Engineer: The target is an anti-sigma factor antagonist from Streptomycetaceae, and the sequence may be only one domain of it. The binder is a nanobody. Both chains are numbered sequentially.
Target sequence: MSPMEQNLDVEVEIHDPSTAVVTIQGELDVDTATLLHHHLANQALHGRRHLVLDLSAVGFMDSSGLNVLIRATRETRATGGDLHLAAPTPQVAKLFDLTGLSLTTAVHEDVEAALTALKGAGTPT
Starting nanobody sequence: QVQLVESGGGLVQAGGSLRLSCAASGFTVSNSAIWWYRQAPGKEREWVAAISVNGTTTWYADSVKGRFTISRDNAKNTVYLQMNSLKPEDTAVYYCNVIRIDPLYYLLEYWGQGTQVTVSA

The predicted pose of the binder on its target:
Amino acid sequence: MSPMEQNLDVEVEIHDPSTAVVTIQGELDVDTATLLHHHLANQALHGRRHLVLDLSAVGFMDSSGLNVLIRATRETRATGGDLHLAAPTPQVAKLFDLTGLSLTTAVHEDVEAALTALKGAGTPT
Amino acid sequence: QVQLVESGGGLVQAGGSLRLSCAASGFTVSNSAIWWYRQAPGKEREWVAAISVNGTTTWYADSVKGRFTISRDNAKNTVYLQMNSLKPEDTAVYYCNVIRIDPLYYLLEYWGQGTQVTVSA
């Protein structure tokens, strides 16, 4: 586990019984995408149907990183919940805009906006 | 079969211009985000320019801003990279890359074979 975590750190805060905030630091690429997916799947296994991914400390993302975010969105919605992205760096936000990921997955300025959207009018039906 | 074929590379003197083409078959460029990447000898692949799925947003690396222009011709199913004011540092193999997110939330990614650009001092 330690060698796989050298350039990606994942911390999980349980916001409430069905919602977790997952803070990601480092680079999302072919070497680290599986680690992130493992953490997100564990949250779903433990009943968190709503996920907020804090991307404020993600300095790099490639297509493997995009793929894990798209996959996690698909898997979270399959449980009746949703996955929201928060605080992408300018480089990562531009990647989301260019690929159209923001048309698929909700992107917010910060974690509080994402949490508000999950509790309010943006709550999945 | 999906194919991406780059062309238009070559040898050019510093200050010169080249236009790279990326011709797509087996899918339409109008529904895809498209990048130009480059890889110089001994360096990691780096992205250079991109055009968004709907074509309204472009992006350029700081090292090429103002010199390179990405464009898309949907009728010819082709993406272009116009490279002006070329510098020796622009010497690399240039690749086009396509990313699509399908309606079932799967990411599809395709790469071309690359075209060599060499800029002499």
């Amino acid at each position: 586990m330690s060698p796989m975590e050298q350039n990606l750190d994942v911390e999980v805060e349980i916001h409430d019984p069905s919602t977790a905030v997952v803070t990601i630091q480092g680079e999302l690429d072919v070497d680290t995408a599986t680690l992130l997916h493992h953490h997100l799947a564990n949250q779903a296994l433990h009943g968190r149907r709503h996920l907020v991914l804090d991307l404020s400390a993600v300095g790099f993302m490639d297509s493997s990183g995009l793929n894990v975010l798209i996959r996690a969105t698909r898997e979270t919605r399959a449980t009746g919940g949703d996955l929201h992205l928060a605080a992408p760096t300018p480089q990562v936000a531009k990647l989301f805009d260019l690929t159209g990921l923001s048309l698929t997955t909700a992107v917010h300025e910060d974690v509080e906006a994402a949490l508000t959207a999950l509790k309010g009018a943006g709550t999945p039906t | 079969q999906v194919q991406l074929v780059e062309s238009g590379g070559g040898l050019v003197q510093a200050g010169g211009s080249l236009r790279l083409s990326c011709a797509a078959s087996g899918f339409t460029v109008s529904n895809s985000a498209i990048w130009w990447y480059r890889q110089a000898p001994g360096k990691e692949r780096e992205w250079v320019a991109a055009i968004s799925v709907n074509g309204t947003t472009t992006w350029y690396a700081d090292s090429v801003k103002g010199r390179f222009t990405i464009s898309r011709d949907n009728a010819k199913n082709t993406v272009y990279l116009q490279m002006n004011s070329l510098k020796p540092e622009d010497t690399a193999v240039y690749y086009c890359n396509v990313i699509r997110i399908d309606p079932l939330y799967y990411l599809l990614e395709y790469w071309g074979q690359g075209t060599q650009v060499t800029v002499s001092a």
Every structure and ranking discussed here is a model's prediction, and none has been tested in the laboratory. The first variant carries two substitutions, W35Y in CDR1 and T57M in CDR2. How does it fare against the starting design?

Analyst: It ranks far lower, so the starting design remains the current lead. There, binder W35 lies against the target's L95 and L98, while T57 hydrogen-bonds to D97 and touches L98. The model cannot place the variant dependably, so there are no new contacts to read. Methionine cannot replace threonine's side-chain hydroxyl, which may matter beside D97, but the pair doesn't show which substitution does the harm.

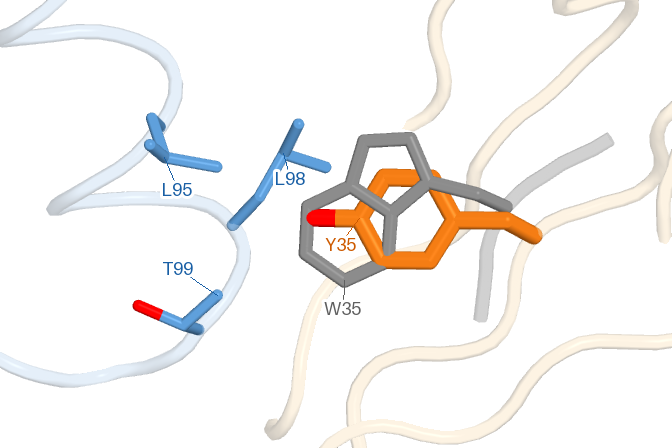
W35Y in close-up, with the old side chain in gray, the new one in orange and target residues L95, L98 and T99 in blue. In every panel, a dashed line is a polar contact in that particular model; some don't hold up in repeat predictions, and the text doesn't count them.

Engineer: Next come S52A in CDR2 and L104E in CDR3, together. S52 sits against the target's L98, and L104 only grazes R74. What happens?

Analyst: This variant ranks higher and becomes the current lead. A52 still touches L98, and E104 stays at the fringe of R74. Elsewhere, binder I101 gains contact with T99 while T57 loses L98. One plausible reason is charge: a negative glutamate suits the neighborhood of a positive arginine better than leucine does. The two substitutions arrive together, though, so neither can claim the gain.

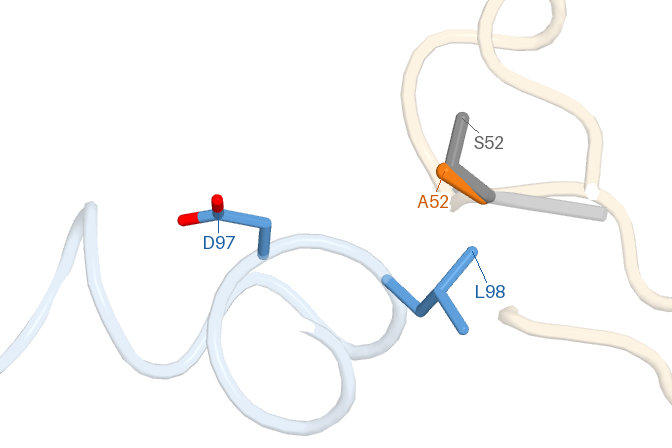
S52A in close-up, with target residues D97 and L98.

Engineer: On that lead, V29I changes a CDR1 residue that has no steady contact with the target. Does the extra bulk matter?

Analyst: It ranks level with the current lead, which stays as it is. I29 makes no steady contact either. Both side chains are greasy and similar in size, so a neutral result is unsurprising this far from the target.

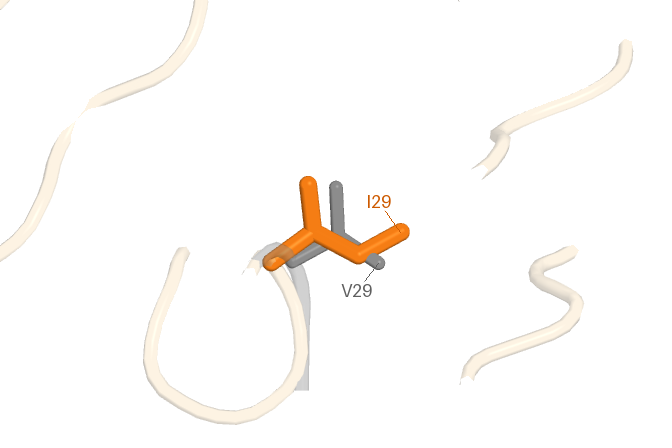
V29I in close-up, with no target residue near enough to be drawn.

Engineer: Now W35Y again, this time with L107M in CDR3. In the current lead, W35 touches L95, L98 and T99, and L107 sits among L66, N67 and I70. Where does this variant land?

Analyst: Far lower, and it is not carried forward. The predicted placement is too uncertain to give contacts for Y35 or M107. Methionine is greasy like leucine but more flexible, which may suit that spot less well. W35Y has now appeared in two variants that fall far behind, each time with a different partner, so suspicion of it grows without being settled.

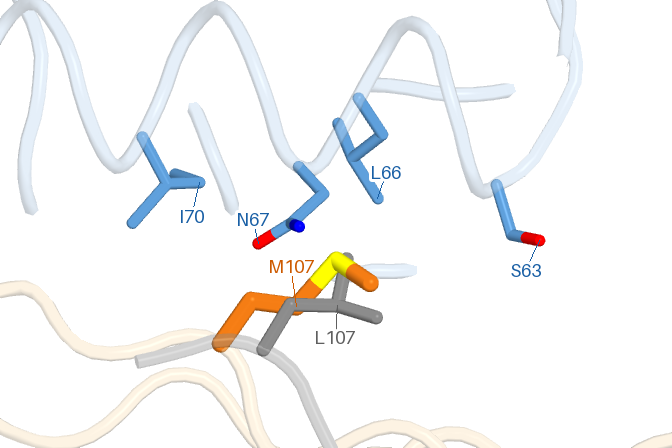
L107M in close-up, with target residues S63, L66, N67 and I70.

Engineer: The next pair is A33H in CDR1 and T57Y in CDR2. A33 rests on the target's T99, while T57 has no steady contact in the current lead. What does the larger pair do?

Analyst: It ranks far lower, and the lead is unchanged. Neither new side chain has a dependable position. Both are much bulkier than the residues they replace, so crowding is a reasonable inference, especially at position 33, which already touches the target. The result cannot be divided between them.

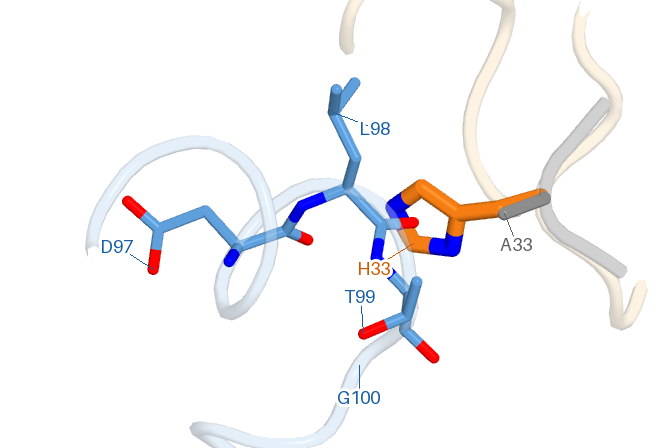
A33H laid onto the earlier design's pose, with target residues D97, L98, T99 and G100.

Engineer: V53A stands alone. V53, in CDR2, shares a backbone-to-backbone hydrogen bond with the target's L98, and it also touches T99. Is alanine enough here?

Analyst: No, the variant ranks far lower and is dropped. The model loses a reliable placement, so the fate of the hydrogen bond can't be read. Alanine has a backbone too, so the likelier cost is valine's greasy bulk beside T99. Because this is a single substitution, the predicted loss belongs to it.

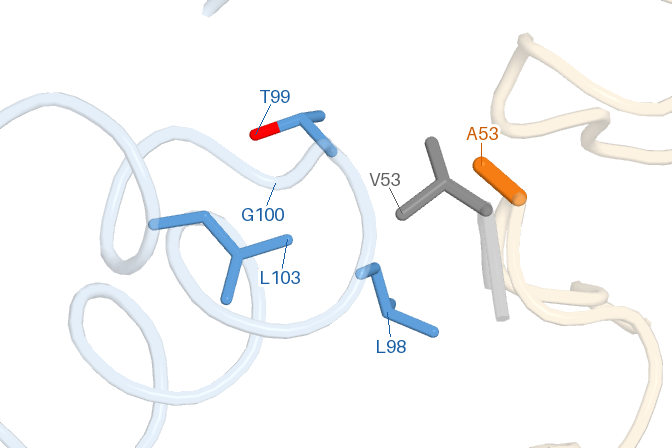
V53A laid onto the earlier design's pose, with target residues L98, T99, G100 and L103.

Engineer: Then W59R in CDR2 with Y105V in CDR3. W59 lies against K94. Y105 makes a backbone hydrogen bond to R74, touches R74 and T104, and has a further hydrogen bond to R77. How does the variant rank?

Analyst: Far lower, so the current lead holds. No trustworthy contacts remain to compare. R59 would put a positive charge near the positive K94, which probably doesn't help. Valine is also much smaller than tyrosine, and the pairing leaves the two effects tangled.

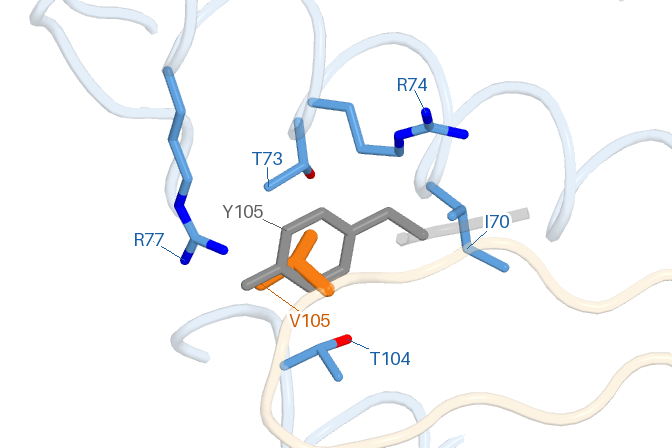
Y105V in close-up, with target residues I70, T73, R74, R77 and T104.

Engineer: Position 35 returns as W35Q, joined by I51A in CDR2. W35 touches L95, L98 and T99, while I51 only skims L98. What is the outcome?

Analyst: The variant ranks higher and is the new current lead. Q35 keeps L98 but gives up L95 and T99, and A51 remains at the edge of L98. In return, A33 now reaches L98 and W59 reaches D97. Those gains may offset what tryptophan gave up. Smaller size alone doesn't explain it, since tyrosine is also smaller than tryptophan and both variants with W35Y fell far behind. Credit stays shared between W35Q and I51A.

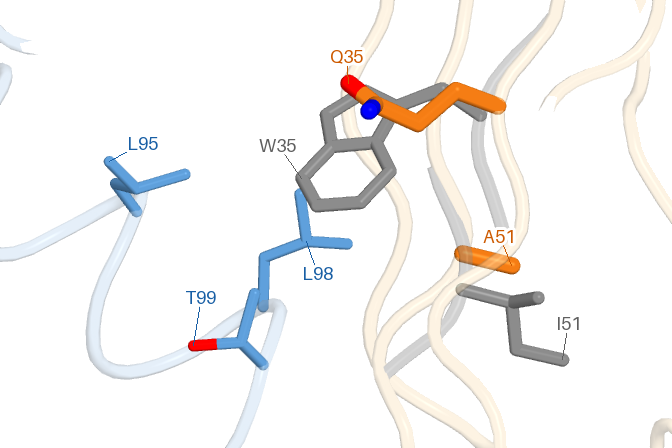
W35Q and I51A in close-up, with target residues L95, L98 and T99.

Engineer: Y105L comes by itself on this lead. It removes the aromatic ring and the hydroxyl near R74, R77 and T104. Does that cost anything?

Analyst: On the contrary, it ranks higher and becomes the current lead. The backbone hydrogen bond to R74 survives. The hydrogen bond to R77 is gone, but L105 now touches R77 as well as R74 and T104. Leucine probably fits well against the greasy stretches of the arginine side chains. This gain belongs to one substitution.

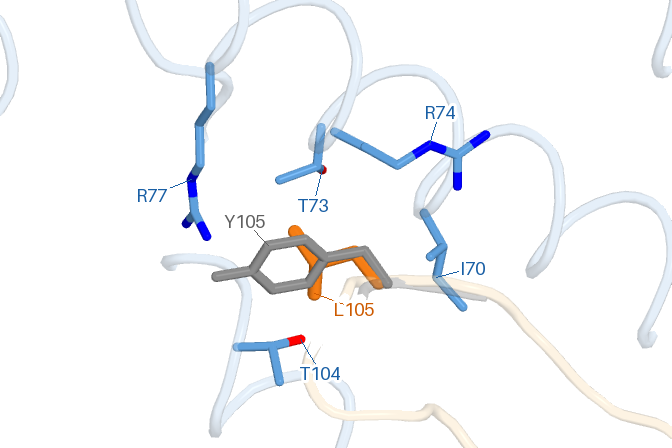
Y105L in close-up, with target residues I70, T73, R74, R77 and T104.

Engineer: Two more CDR3 substitutions follow, I101V and Y106W. Binder I101 touches the target's I70, T99 and L101, and Y106 touches R74. How do they do?

Analyst: Together they rank far lower, and the lead stays put. V101 keeps only I70, losing T99 and the target's L101, while W106 still meets R74. Valine is a little smaller than isoleucine, which fits the lost contacts. The larger ring at 106 could also contribute, so blame remains shared.

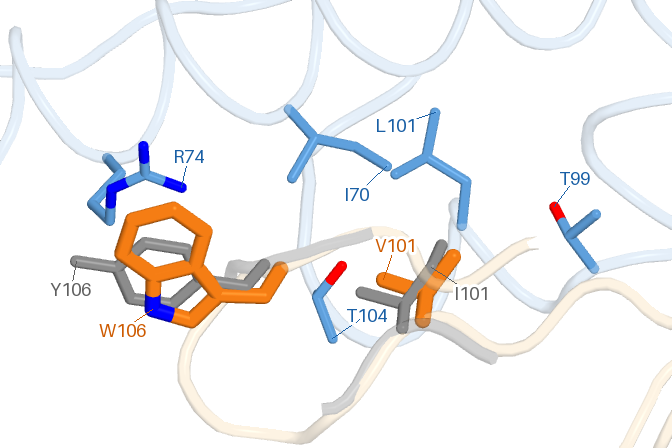
I101V and Y106W in close-up, with target residues I70, R74, T99, L101 and T104.

Engineer: What about I101L combined with L107D? The second places a charge where L107 meets L66, N67 and I70.

Analyst: That variant ranks far lower and is set aside. Neither new residue is placed dependably. A negative aspartate beside L66 and I70 is a poor chemical match and a likely contributor, but I101L is not cleared, because it was never seen apart from L107D.

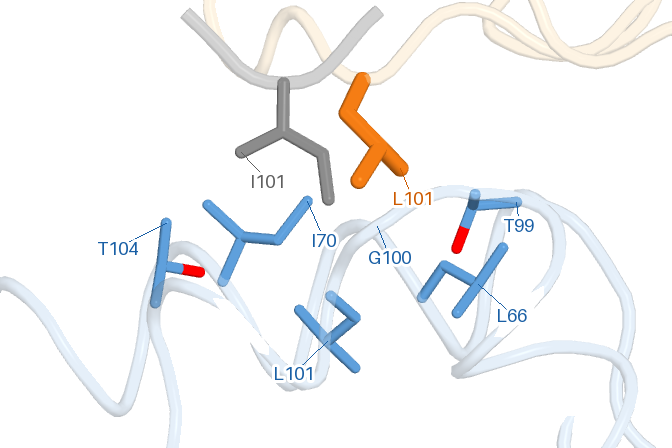
I101L in close-up, with target residues L66, I70, T99, G100, L101 and T104.

Engineer: A51S is a single, small change in CDR2, where A51 only skims L98. Any effect?

Analyst: It ranks level with the current lead, which is kept. S51 has the same marginal contact with L98. Serine is nearly as small as alanine, and its added polarity seems to matter little at the edge of the interface.

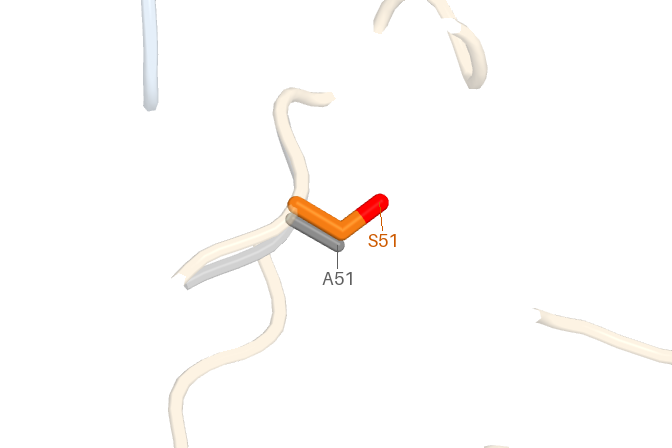
A51S in close-up, with no target residue near enough to be drawn.

Engineer: The next variant puts proline at two sites: A51P in CDR2 and Y106P in CDR3. Can the loops accept it?

Analyst: Apparently not both at once: the variant ranks far lower, and the lead is unchanged. Its placement is unreliable, so the contact of Y106 with R74 can't be followed. Proline is rigid and has no aromatic ring, so either site could be responsible.

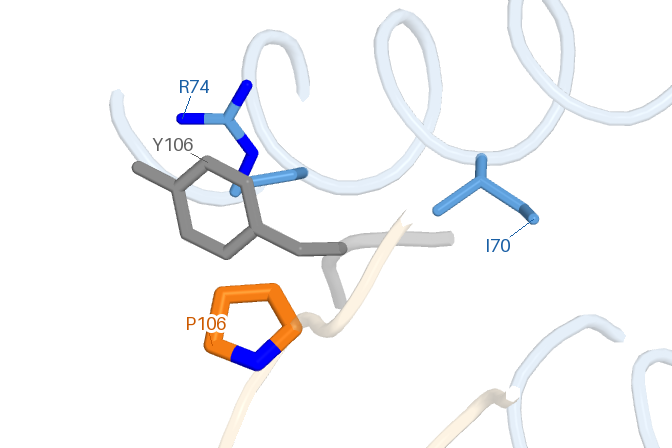
Y106P in close-up, with target residues I70 and R74.

Engineer: L105S tests the new leucine alone. L105 has its backbone hydrogen bond to R74 and touches R74, R77 and T104. What does serine do?

Analyst: It ranks far lower and is rejected. S105 has only a marginal contact with I70, the backbone hydrogen bond to R74 is gone, and neighboring Y106 loses R74 too. Serine is small and polar, so it probably cannot supply the greasy contact leucine gives. The drop traces to this one substitution.

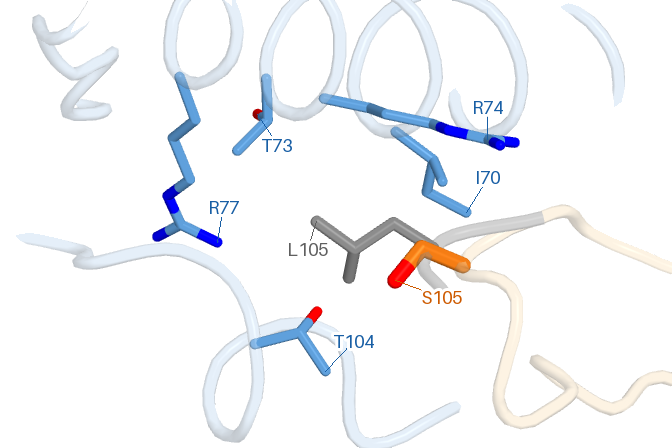
L105S in close-up, with target residues I70, T73, R74, R77 and T104.

Engineer: L105Y restores the earlier tyrosine, and E109A removes a CDR3 glutamate that hydrogen-bonds to the target's S63. Where does that pair rank?

Analyst: Far lower, so L105 and E109 both stay. No dependable contacts remain. Here an earlier comparison helps: with E109 intact, tyrosine at 105 ranked below leucine, but not far below. Much of this larger drop therefore probably comes from E109A, since alanine's side chain cannot hydrogen-bond to S63.

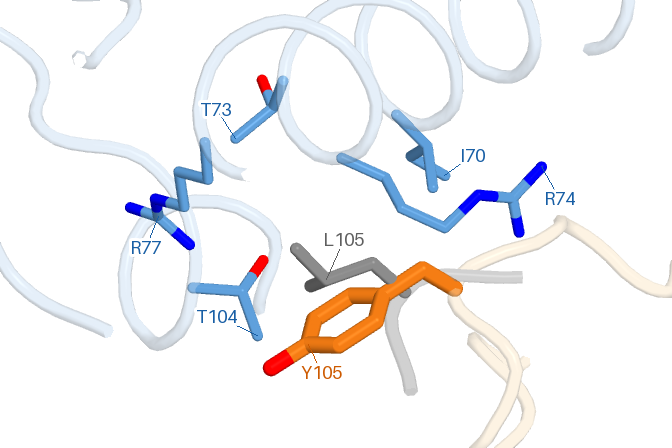
L105Y in close-up, with target residues I70, T73, R74, R77 and T104.

Engineer: E104L also restores an original residue, here alongside L105F. Does a ring without a hydroxyl serve at 105?

Analyst: The pair ranks lower, though not drastically, and the lead is retained. F105 keeps the backbone hydrogen bond to R74 and touches I70 and T104, but it loses leucine's side-chain contacts with R74 and R77. L104 still only grazes R74, and L107 gains S63. Losing glutamate's negative charge near R74 may also count, so the cause is unresolved.

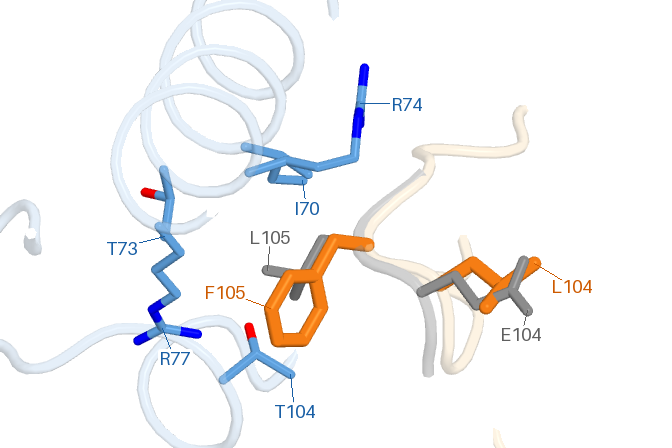
E104L and L105F in close-up, with target residues I70, T73, R74, R77 and T104.

Engineer: Y106F strips only the hydroxyl from the CDR3 tyrosine that touches R74. Is it missed?

Analyst: Seemingly not, as the variant ranks level with the current lead, which stands. F106 still touches R74, so the aromatic ring appears to matter more than the hydroxyl.

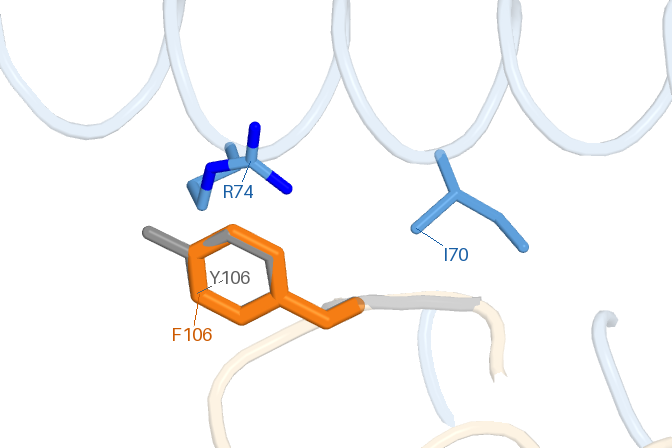
Y106F in close-up, with target residues I70 and R74.

Engineer: Which design is best overall, then?

Analyst: The one reached with Y105L. It carries S52A, L104E, W35Q, I51A and Y105L, and it is predicted to rank far higher than the starting design.
Best design sequence: QVQLVESGGGLVQAGGSLRLSCAASGFTVSNSAIQWYRQAPGKEREWVAAAAVNGTTTWYADSVKGRFTISRDNAKNTVYLQMNSLKPEDTAVYYCNVIRIDPELYLLEYWGQGTQVTVSA

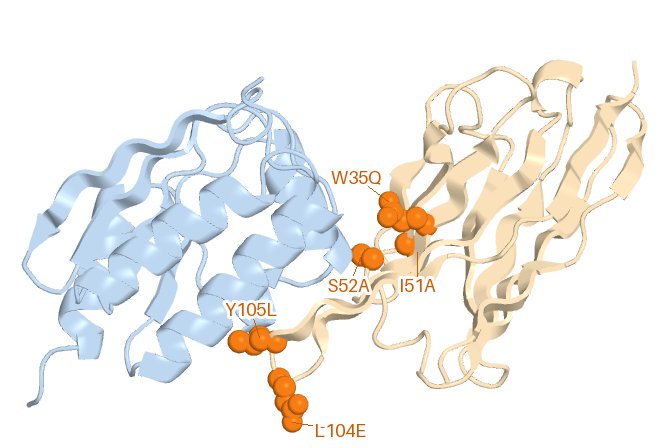
The whole complex, with the target in pale blue, the nanobody in pale orange and the side chains that differ from the start as orange spheres.

Engineer: What does this target want from a binder?

Analyst: The predictions favor a greasy surface with a few well-placed polar contacts. In CDR2, V53 meets L98 and T99 and should stay valine, since alanine alone is costly. In CDR3, position 105 wants leucine against R74, R77 and T104: tyrosine ranks lower and serine far lower, while valine and phenylalanine appear only in losing pairs.

Binder I101 and L107 cover I70 and its neighbors. Keeping both is the cautious choice, because every variant that changes them falls far behind, though always with a second substitution. Position 106 wants an aromatic ring beside R74, and tyrosine and phenylalanine serve equally. E109 is worth keeping for its hydrogen bond to S63.

Around L98, small residues do well: A33, A51 and A52, with serine equally acceptable at 51. Glutamine at 35 belongs to a winning pair, whereas tyrosine there has only failed, in two pairs. W59, near K94 and D97, is best left alone, and E104 is a sensible choice near R74, though neither is tested in isolation.

What to avoid is bulk at 33, proline at 51 or 106, a negative charge at 107 and a positive one at 59. Those warnings come from paired substitutions, so they are cautions, not rules.